# Fitting a minibinder to an Actinomadura serine protease

A loop methionine, with its long, flexible, nonpolar side chain, is the landmark of this site on a serine protease from Actinomadura. Around it lie prolines, leucines, a tyrosine and several charged residues.

Target sequence: MRISRARARLFAGLMGMAAVACALPAHAEAQEKPVGVYLLTVTPDHGFAVTKRLRCRPDGGTHHAASRACDQLEAADGEIGRIPEQTGMCTLEMAPVRISAEGTWRGRPRHFARDYPNRCLAVRDTGGILFR

Starting 83-residue minibinder: MERFRRALRRAKEDPADAEREFRELLELVRESPVSPEVRFYALWGAYKIFKELGRDDVAEKFAQELRLAHEDPEEFRRRYGAQ

The predicted pose of the binder on its target:
């Protein structure tokens, strides 16, 4: 009987507490706690701000490339400023933008904000993914 | 670029007219042995600092040079490109 195996596992506990925990934890276990959660915002000087949600581990949100973005954040311990810049060329257009992020990584707050002459430079400086 | 940063700090403390501030800093950017992209970033840095200081008169002069990089790339390269 599978119940006998379950009682053997609870033998050290000697408690009926597992029955109560199974009712509540089953609902709680349907939601995985993410390792990281970010609101990523691109704000041009002239135009509308766009905010995307990023969730890491499990990867998701409204970011179009969540898995790649989360890989970069994990390698940087959630610190956007530590993500290596992407190689490549940008035109030198004067179209100023602010990129910013608010979030948590492994329970620690993460904040990032920086102004750039244009979006291409902002995206490149932050690894090519997060603010694309 | 050390001379540029030092001159920028002095301009913050001892304001002169916009034309003089702009021309002195611009000369230091042009003298630096760096790429046109690094020079563009230096001009951007100056623009941002004078905006933060409320010196829109100086900041606008830098903004005009920055716009040149896209609007007339050959002219920008001639002014700020490597020799």
């Amino acid at each position: 009987m599978r119940i006998s195996r379950a009682r053997a596992r609870l033998f050290a506990g000697l408690m009926g507490m597992a029955a109560v925990a199974c009712a509540l934890p089953a609902h709680a276990e349907a939601q995985e706690k993410p390792v990281g959660v970010y609101l990523l915002t691109v704000t041009p000087d002239h135009g509308f701000a766009v905010t995307k949600r990023l969730r890491c581990r499990p990867d998701g949100g409204t970011h179009h490339a969540a898995s790649r973005a989360c890989d970069q954040l994990e390698a940087a311990d959630g610190e956007i400023g530590r993500i290596p810049e992407q190689t490549g060329m940008c035109t030198l257009e004067m179209a100023p933008v602010r990129i910013s992020a608010e979030g948590t990584w492994r329970g620690r707050p993460r904040h990032f904000a920086r102004d750039y002459p244009n979006r291409c430079l902002a995206v490149r400086d932050t690894g090519g993914i997060l603010f694309r | 670029m050390e001379r540029f940063r030092r001159a920028l700090r002095r301009a913050k403390e001892d304001p002169a007219d916009a034309e003089r501030e702009f021309r002195e800093l611009l000369e230091l950017v042009r003298e630096s042995p760096v790429s046109p992209e690094v020079r563009f970033y230096a001009l951007w840095g100056a623009y941002k600092i004078f905006k933060e200081l409320g010196r829109d008169d100086v900041a606008e002069k830098f903004a005009q040079e920055l716009r040149l990089a896209h609007e007339d790339p050959e002219e920008f390269r001639r002014r700020y490109g490597a020799q």

All structures and effects described here come from computational prediction, not measurement. Each round edits the baseline, the best binder so far.

At the start, binder helix 3 lays Phe40, Tyr41 and Trp44 around target Pro117 and sets Tyr47 against the methionine, Met94. Its Glu37 and Lys48 form salt bridges with target Arg124 and Asp115, respectively. Binder helix 4 meets the target loop from Leu92 to Met94.

## Helix 3 at the target's Leu92 and charged flanks

Round 1 makes Phe40→Tyr, which is predicted to be deleterious. Both rings rest on target Leu92 and Pro117, and the new hydroxyl adds a hydrogen bond to the Leu92 backbone. That bond may not repay the cost of removing water from a polar group in nonpolar surroundings.

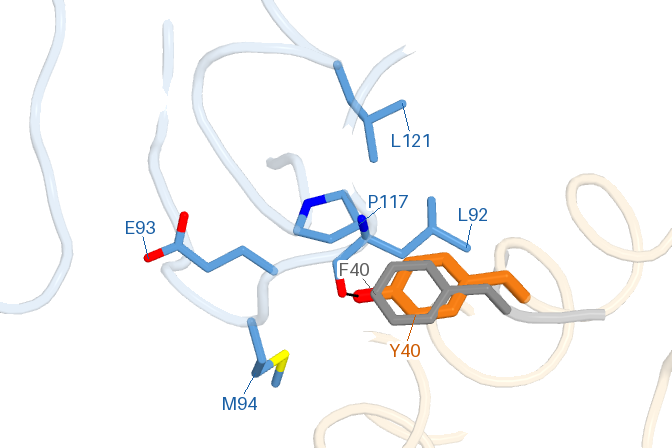
Phe40→Tyr, with the old side chain gray, the new one orange, and target residues including Leu92 and Pro117 blue. In every panel, a dashed line is a polar contact in that particular model; the text follows the consensus of the predictions, so the two can differ.

Round 2 pairs Phe40→Tyr with Arg67→Ser, and the modelled interface deteriorates. The tyrosine hydrogen-bonds to the backbone of target Leu92 and Glu93, but binder Tyr41 loses target Pro117. On helix 4, the short serine only grazes target Met94, which the arginine lay against.

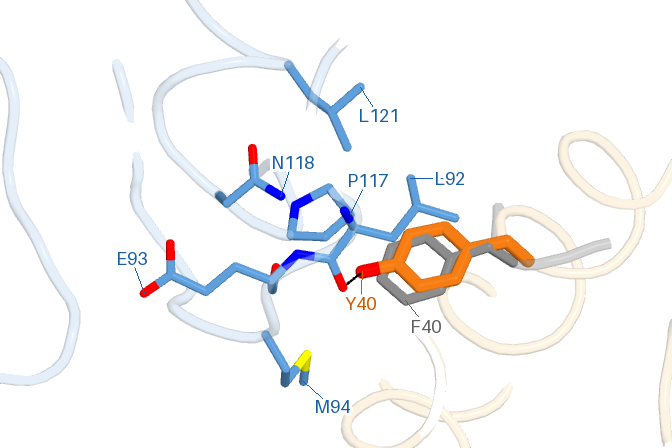
Phe40→Tyr beside target Leu92, Glu93 and Pro117.

In round 3, Glu37→Gln and Phe40→Lys are together predicted to be strongly deleterious. The variant cannot be placed reliably, so its contacts are unknown. Chemically, it gives up the charge that paired with target Arg124 and puts a charge where a ring covered target Leu92 and Pro117.

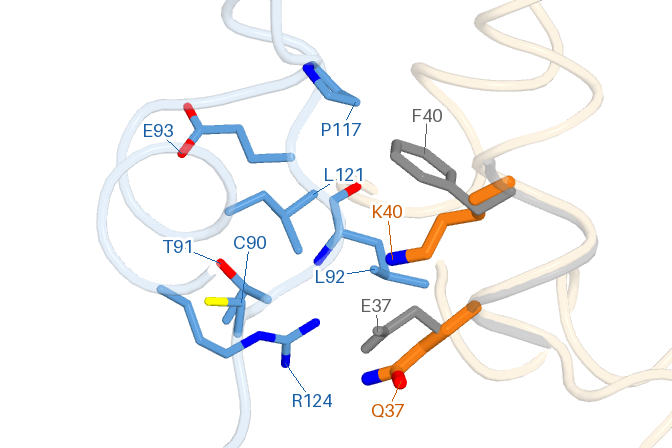
Glu37→Gln and Phe40→Lys, overlaid on the earlier design's pose, near target Leu92, Pro117 and Arg124.

With Lys48→Trp and Leu66→Ile in round 4, the modelled interface deteriorates sharply. No dependable binding arrangement emerges. Tryptophan cannot replace the lysine's salt bridge to target Asp115, and isoleucine's different branching may fit target Met94 less well than leucine. Either edit could be responsible.

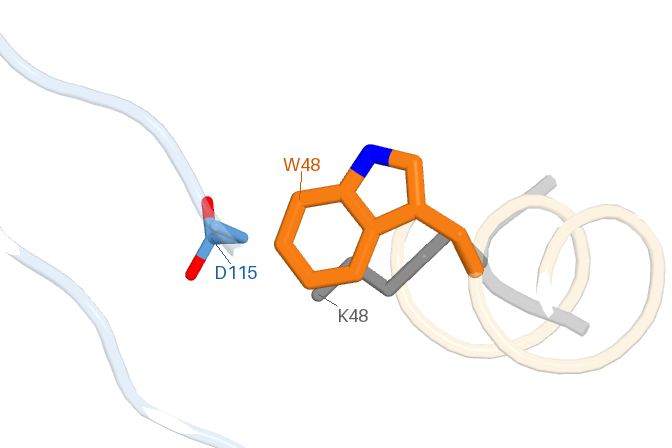
Lys48→Trp beside target Asp115.

Round 5 combines Phe40→Val with Ala69→Phe and is predicted to be highly deleterious. Both original residues touch target Leu92, but the variant's position is uncertain. Valine may leave a gap on helix 3, while phenylalanine may crowd the space that alanine occupies on helix 4.

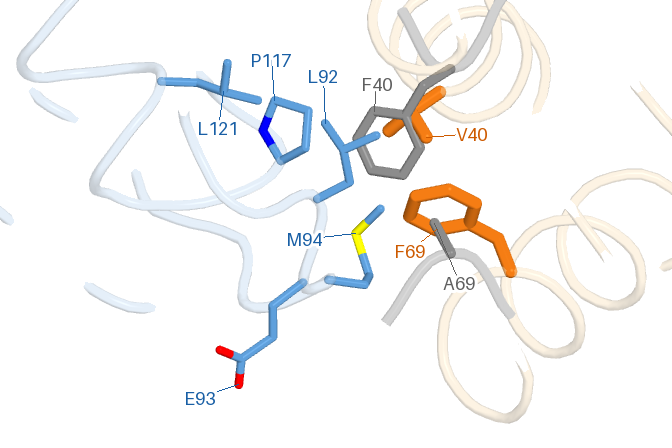
Phe40→Val and Ala69→Phe near target Leu92, Met94 and Pro117.

Glu37→Ser, in round 6, is predicted to be deleterious. The salt bridge to target Arg124 disappears, and the short, neutral serine finds no lasting partner. This single edit suggests that glutamate's reach and charge are useful here.

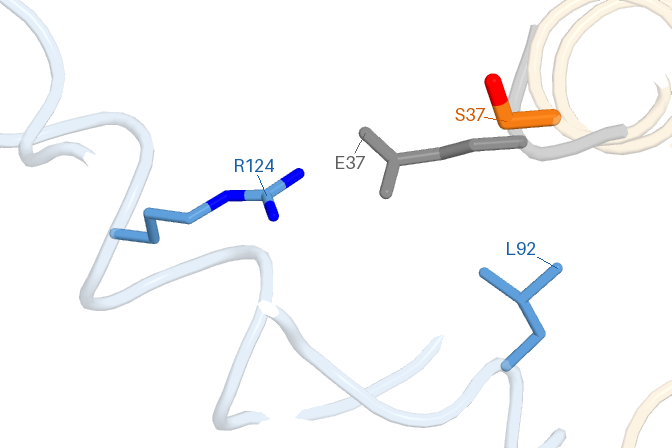
Glu37→Ser with target Leu92 and Arg124.

Round 7 tries Phe40→Ile, and the modelled interface deteriorates severely. The binder's placement becomes too uncertain to read contacts. Because isoleucine is also nonpolar, the surface at target Leu92 and Pro117 probably needs the breadth of a flat ring as well. The starting design is still the baseline.

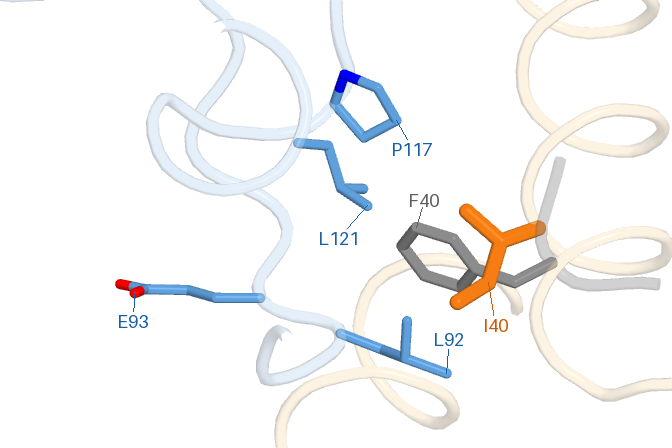
Phe40→Ile, overlaid on the earlier design's pose, near target Leu92, Pro117 and Leu121.

## The aromatic cluster around target Pro117

Round 8 tries Trp44→Phe, and the modelled interface improves. The smaller ring keeps the tryptophan's target partners: Met94, Pro96, Asp115, Tyr116 and Pro117. Binder Phe40 now also reaches target Leu121, while binder Glu52 comes near target Asp115, a potentially repulsive pairing. A compact ring may let helix 3 settle more snugly. This variant becomes the baseline.

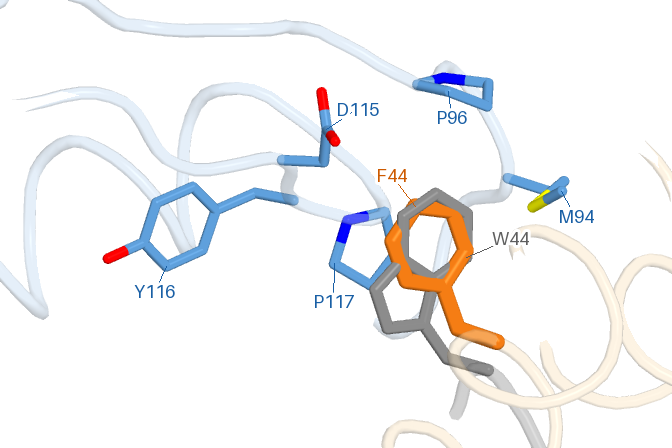
Trp44→Phe among target Met94, Pro96, Asp115, Tyr116 and Pro117.

In round 9, Phe40→Tyr is predicted to be deleterious on this baseline too. The hydroxyl again bonds to the backbone of target Leu92, and the ring keeps Leu92 and Pro117 but loses Leu121. An extra hydrogen bond does not guarantee a better interface.

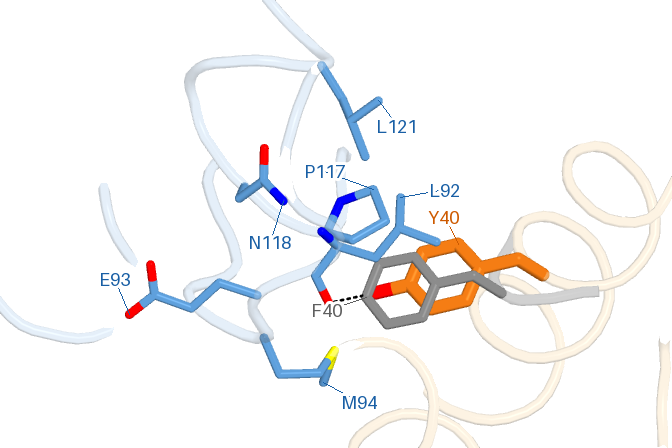
Phe40→Tyr beside target Leu92, Pro117 and Leu121.

Tyr41→His and Phe44→Met come together in round 10, where the modelled interface deteriorates greatly. There is no trustworthy pose to inspect. Histidine offers less nonpolar surface than tyrosine to target Pro117 and Leu121, and flexible methionine lacks a flat face for the target's prolines. Either change might weaken the cluster.

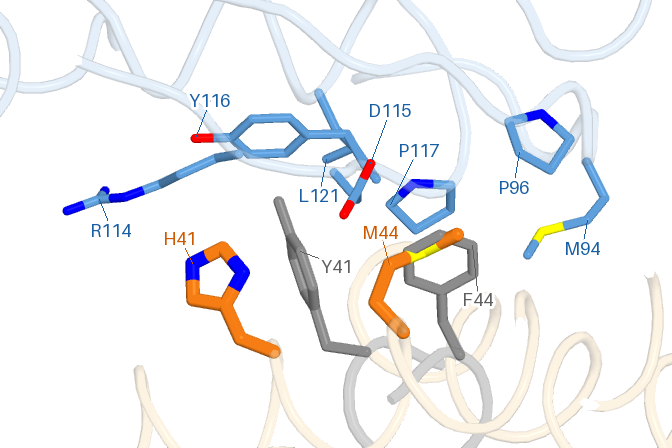
Tyr41→His and Phe44→Met near target Met94, Pro96, Pro117 and Leu121.

Round 11 makes Phe40→Arg and Phe44→Tyr, a pair predicted to be strongly deleterious. Again, the binder cannot be positioned with confidence. Both edits bring polar groups to rings that cover target Pro117, a plausible mismatch, though their effects cannot be separated.

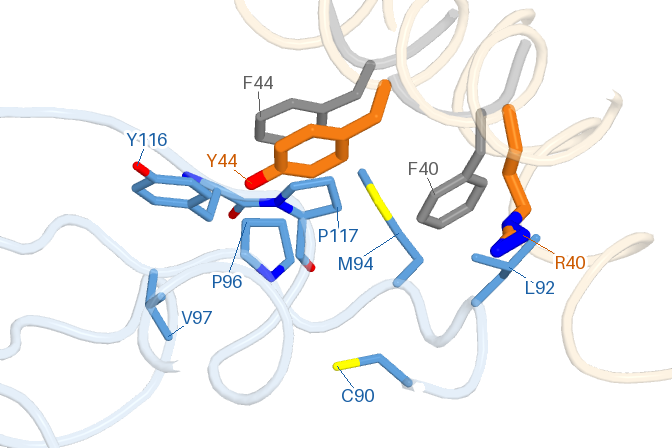
Phe40→Arg and Phe44→Tyr, overlaid on the earlier design's pose, near target Leu92, Met94 and Pro117.

After Ala16→Pro and Phe44→Tyr in round 12, the modelled interface deteriorates sharply. Tyr44 keeps target Met94, Tyr116 and Pro117 but loses Pro96 and Asp115, perhaps because its hydroxyl shifts the ring. Binder Glu52 also leaves the vicinity of Asp115. Position 16, in a binder loop, has no steady target contact before or after, but proline could act indirectly by constraining the backbone.

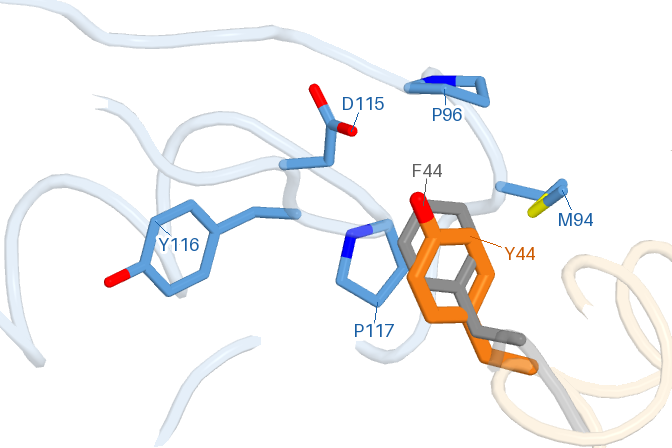
Phe44→Tyr among target Met94, Pro96, Asp115, Tyr116 and Pro117.

Round 13 joins Phe40→Tyr with Tyr41→Arg and is predicted to be deleterious. Tyr40 bonds to the backbone of target Leu92 and Glu93 but loses Leu121. Arg41 trades the ring's contacts with target Pro117 and Leu121 for a salt bridge to Asp125, while sitting near the similarly charged Arg124. The polar gains apparently fail to offset the lost packing and possible repulsion.

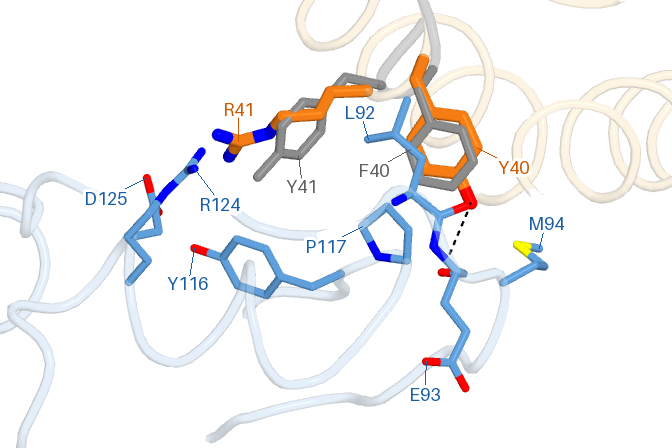
Phe40→Tyr and Tyr41→Arg near target Leu92, Glu93, Arg124 and Asp125.

For Tyr41→Phe with Phe44→Trp in round 14, the modelled interface deteriorates. Phe41 holds target Leu121 but loses Pro117. Trp44 has the same partners as Phe44, yet binder Phe40 loses target Leu121 and binder Glu52 moves away from target Asp115. Reversing round 8 could explain the result, so the effect of Phe41 remains unclear.

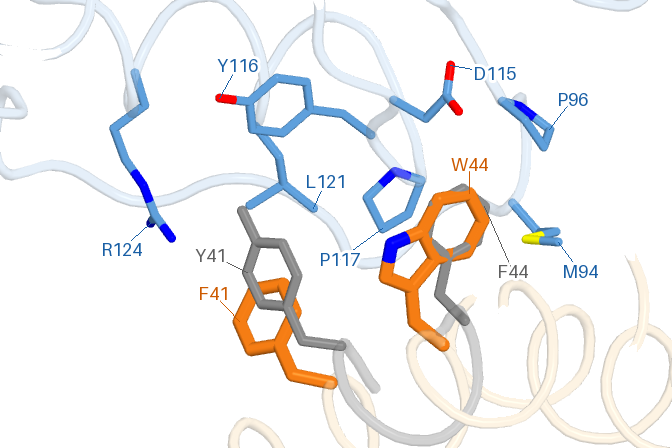
Tyr41→Phe and Phe44→Trp near target Met94, Pro96, Pro117 and Leu121.

## Helix 4 and the target's Glu93–Met94 loop

The baseline still differs from the start only by Trp44→Phe. Round 15 adds His70→Ala, which is predicted to be deleterious. Alanine still touches target Glu93, and binder Glu52 is no longer close to target Asp115. These contacts do not explain the decline.

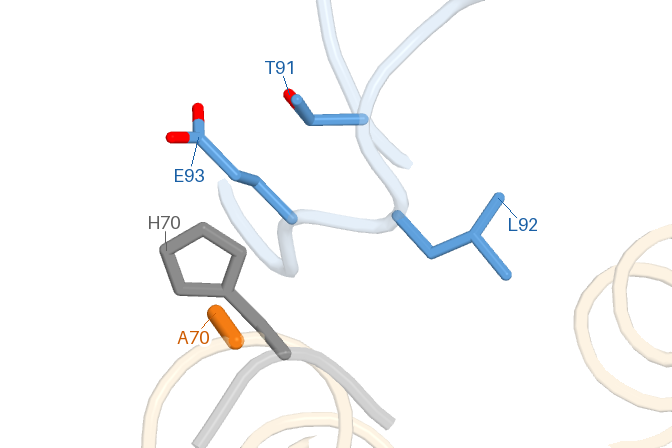
His70→Ala beside target Thr91, Leu92 and Glu93.

With Arg67→Ala in round 16, the modelled interface deteriorates. Position 67 loses target Met94, and binder Phe40 loses target Leu121. Arginine's long hydrocarbon stem probably helps cover the methionine, which would also fit the weak contact made by serine in round 2.

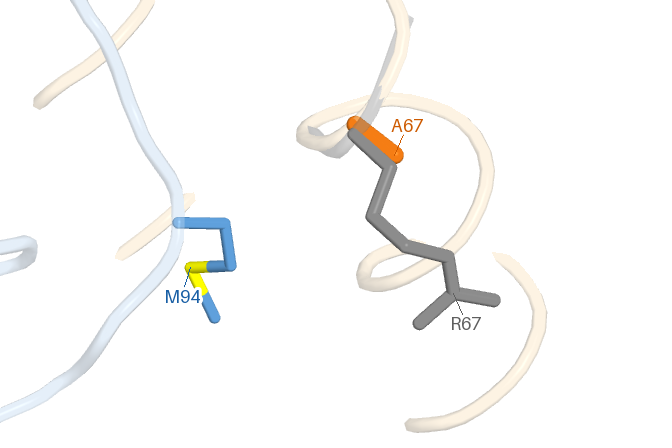
Arg67→Ala beside target Met94.

Round 17 combines Arg39→Lys with His70→Ala and is predicted to be beneficial. Ala70 keeps the histidine's contact with target Glu93, while position 39 on helix 3 has no lasting target partner as either residue. Since His70→Ala alone is deleterious in the model, Lys39 appears to make the difference in this combination, though the contacts do not show how. Both edits are kept.

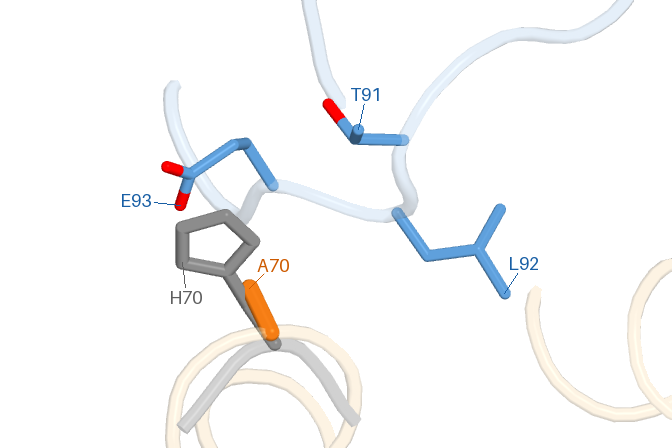
His70→Ala with target Thr91, Leu92 and Glu93.

## The whole interface

The best design carries Arg39→Lys, Trp44→Phe and His70→Ala. Its interface is confidently predicted and greatly improved over the start.

Final sequence: MERFRRALRRAKEDPADAEREFRELLELVRESPVSPEVKFYALFGAYKIFKELGRDDVAEKFAQELRLAAEDPEEFRRRYGAQ

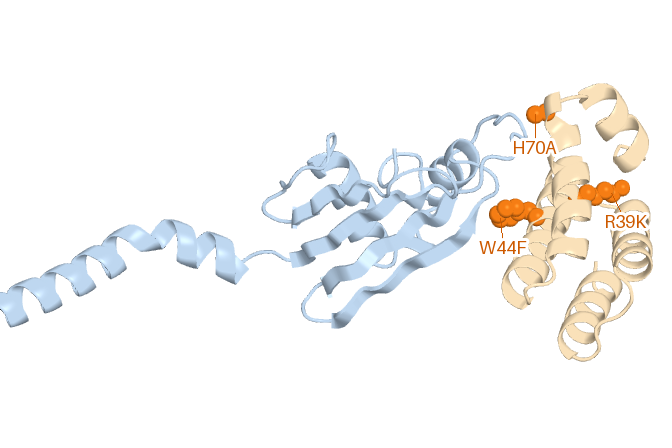
The final complex, with the target pale blue, the binder pale orange, and the side chains from Arg39→Lys, Trp44→Phe and His70→Ala as orange spheres.

The predictions favor an aromatic cluster on binder helix 3 around target Pro117. Position 40 does best as phenylalanine, ahead of tyrosine and far ahead of isoleucine. Position 44 prefers phenylalanine to the larger tryptophan, and Tyr41 completes the cover over target Pro117 and Leu121.

Around this cluster, the favored design keeps acidic Glu37 opposite target Arg124 and basic Lys48 opposite target Asp115. Binder Tyr47, Leu66 and a long side chain at 67 surround target Met94, and small Ala69 meets target Leu92. Of these, only positions 37 and 67 are tested by single edits. Binder Ala70 is favored only alongside Lys39.

The predictions argue against placing charged or nonaromatic residues in the cluster, shortening binder Glu37 or Arg67, and trading nonpolar packing for an extra hydrogen bond or salt bridge.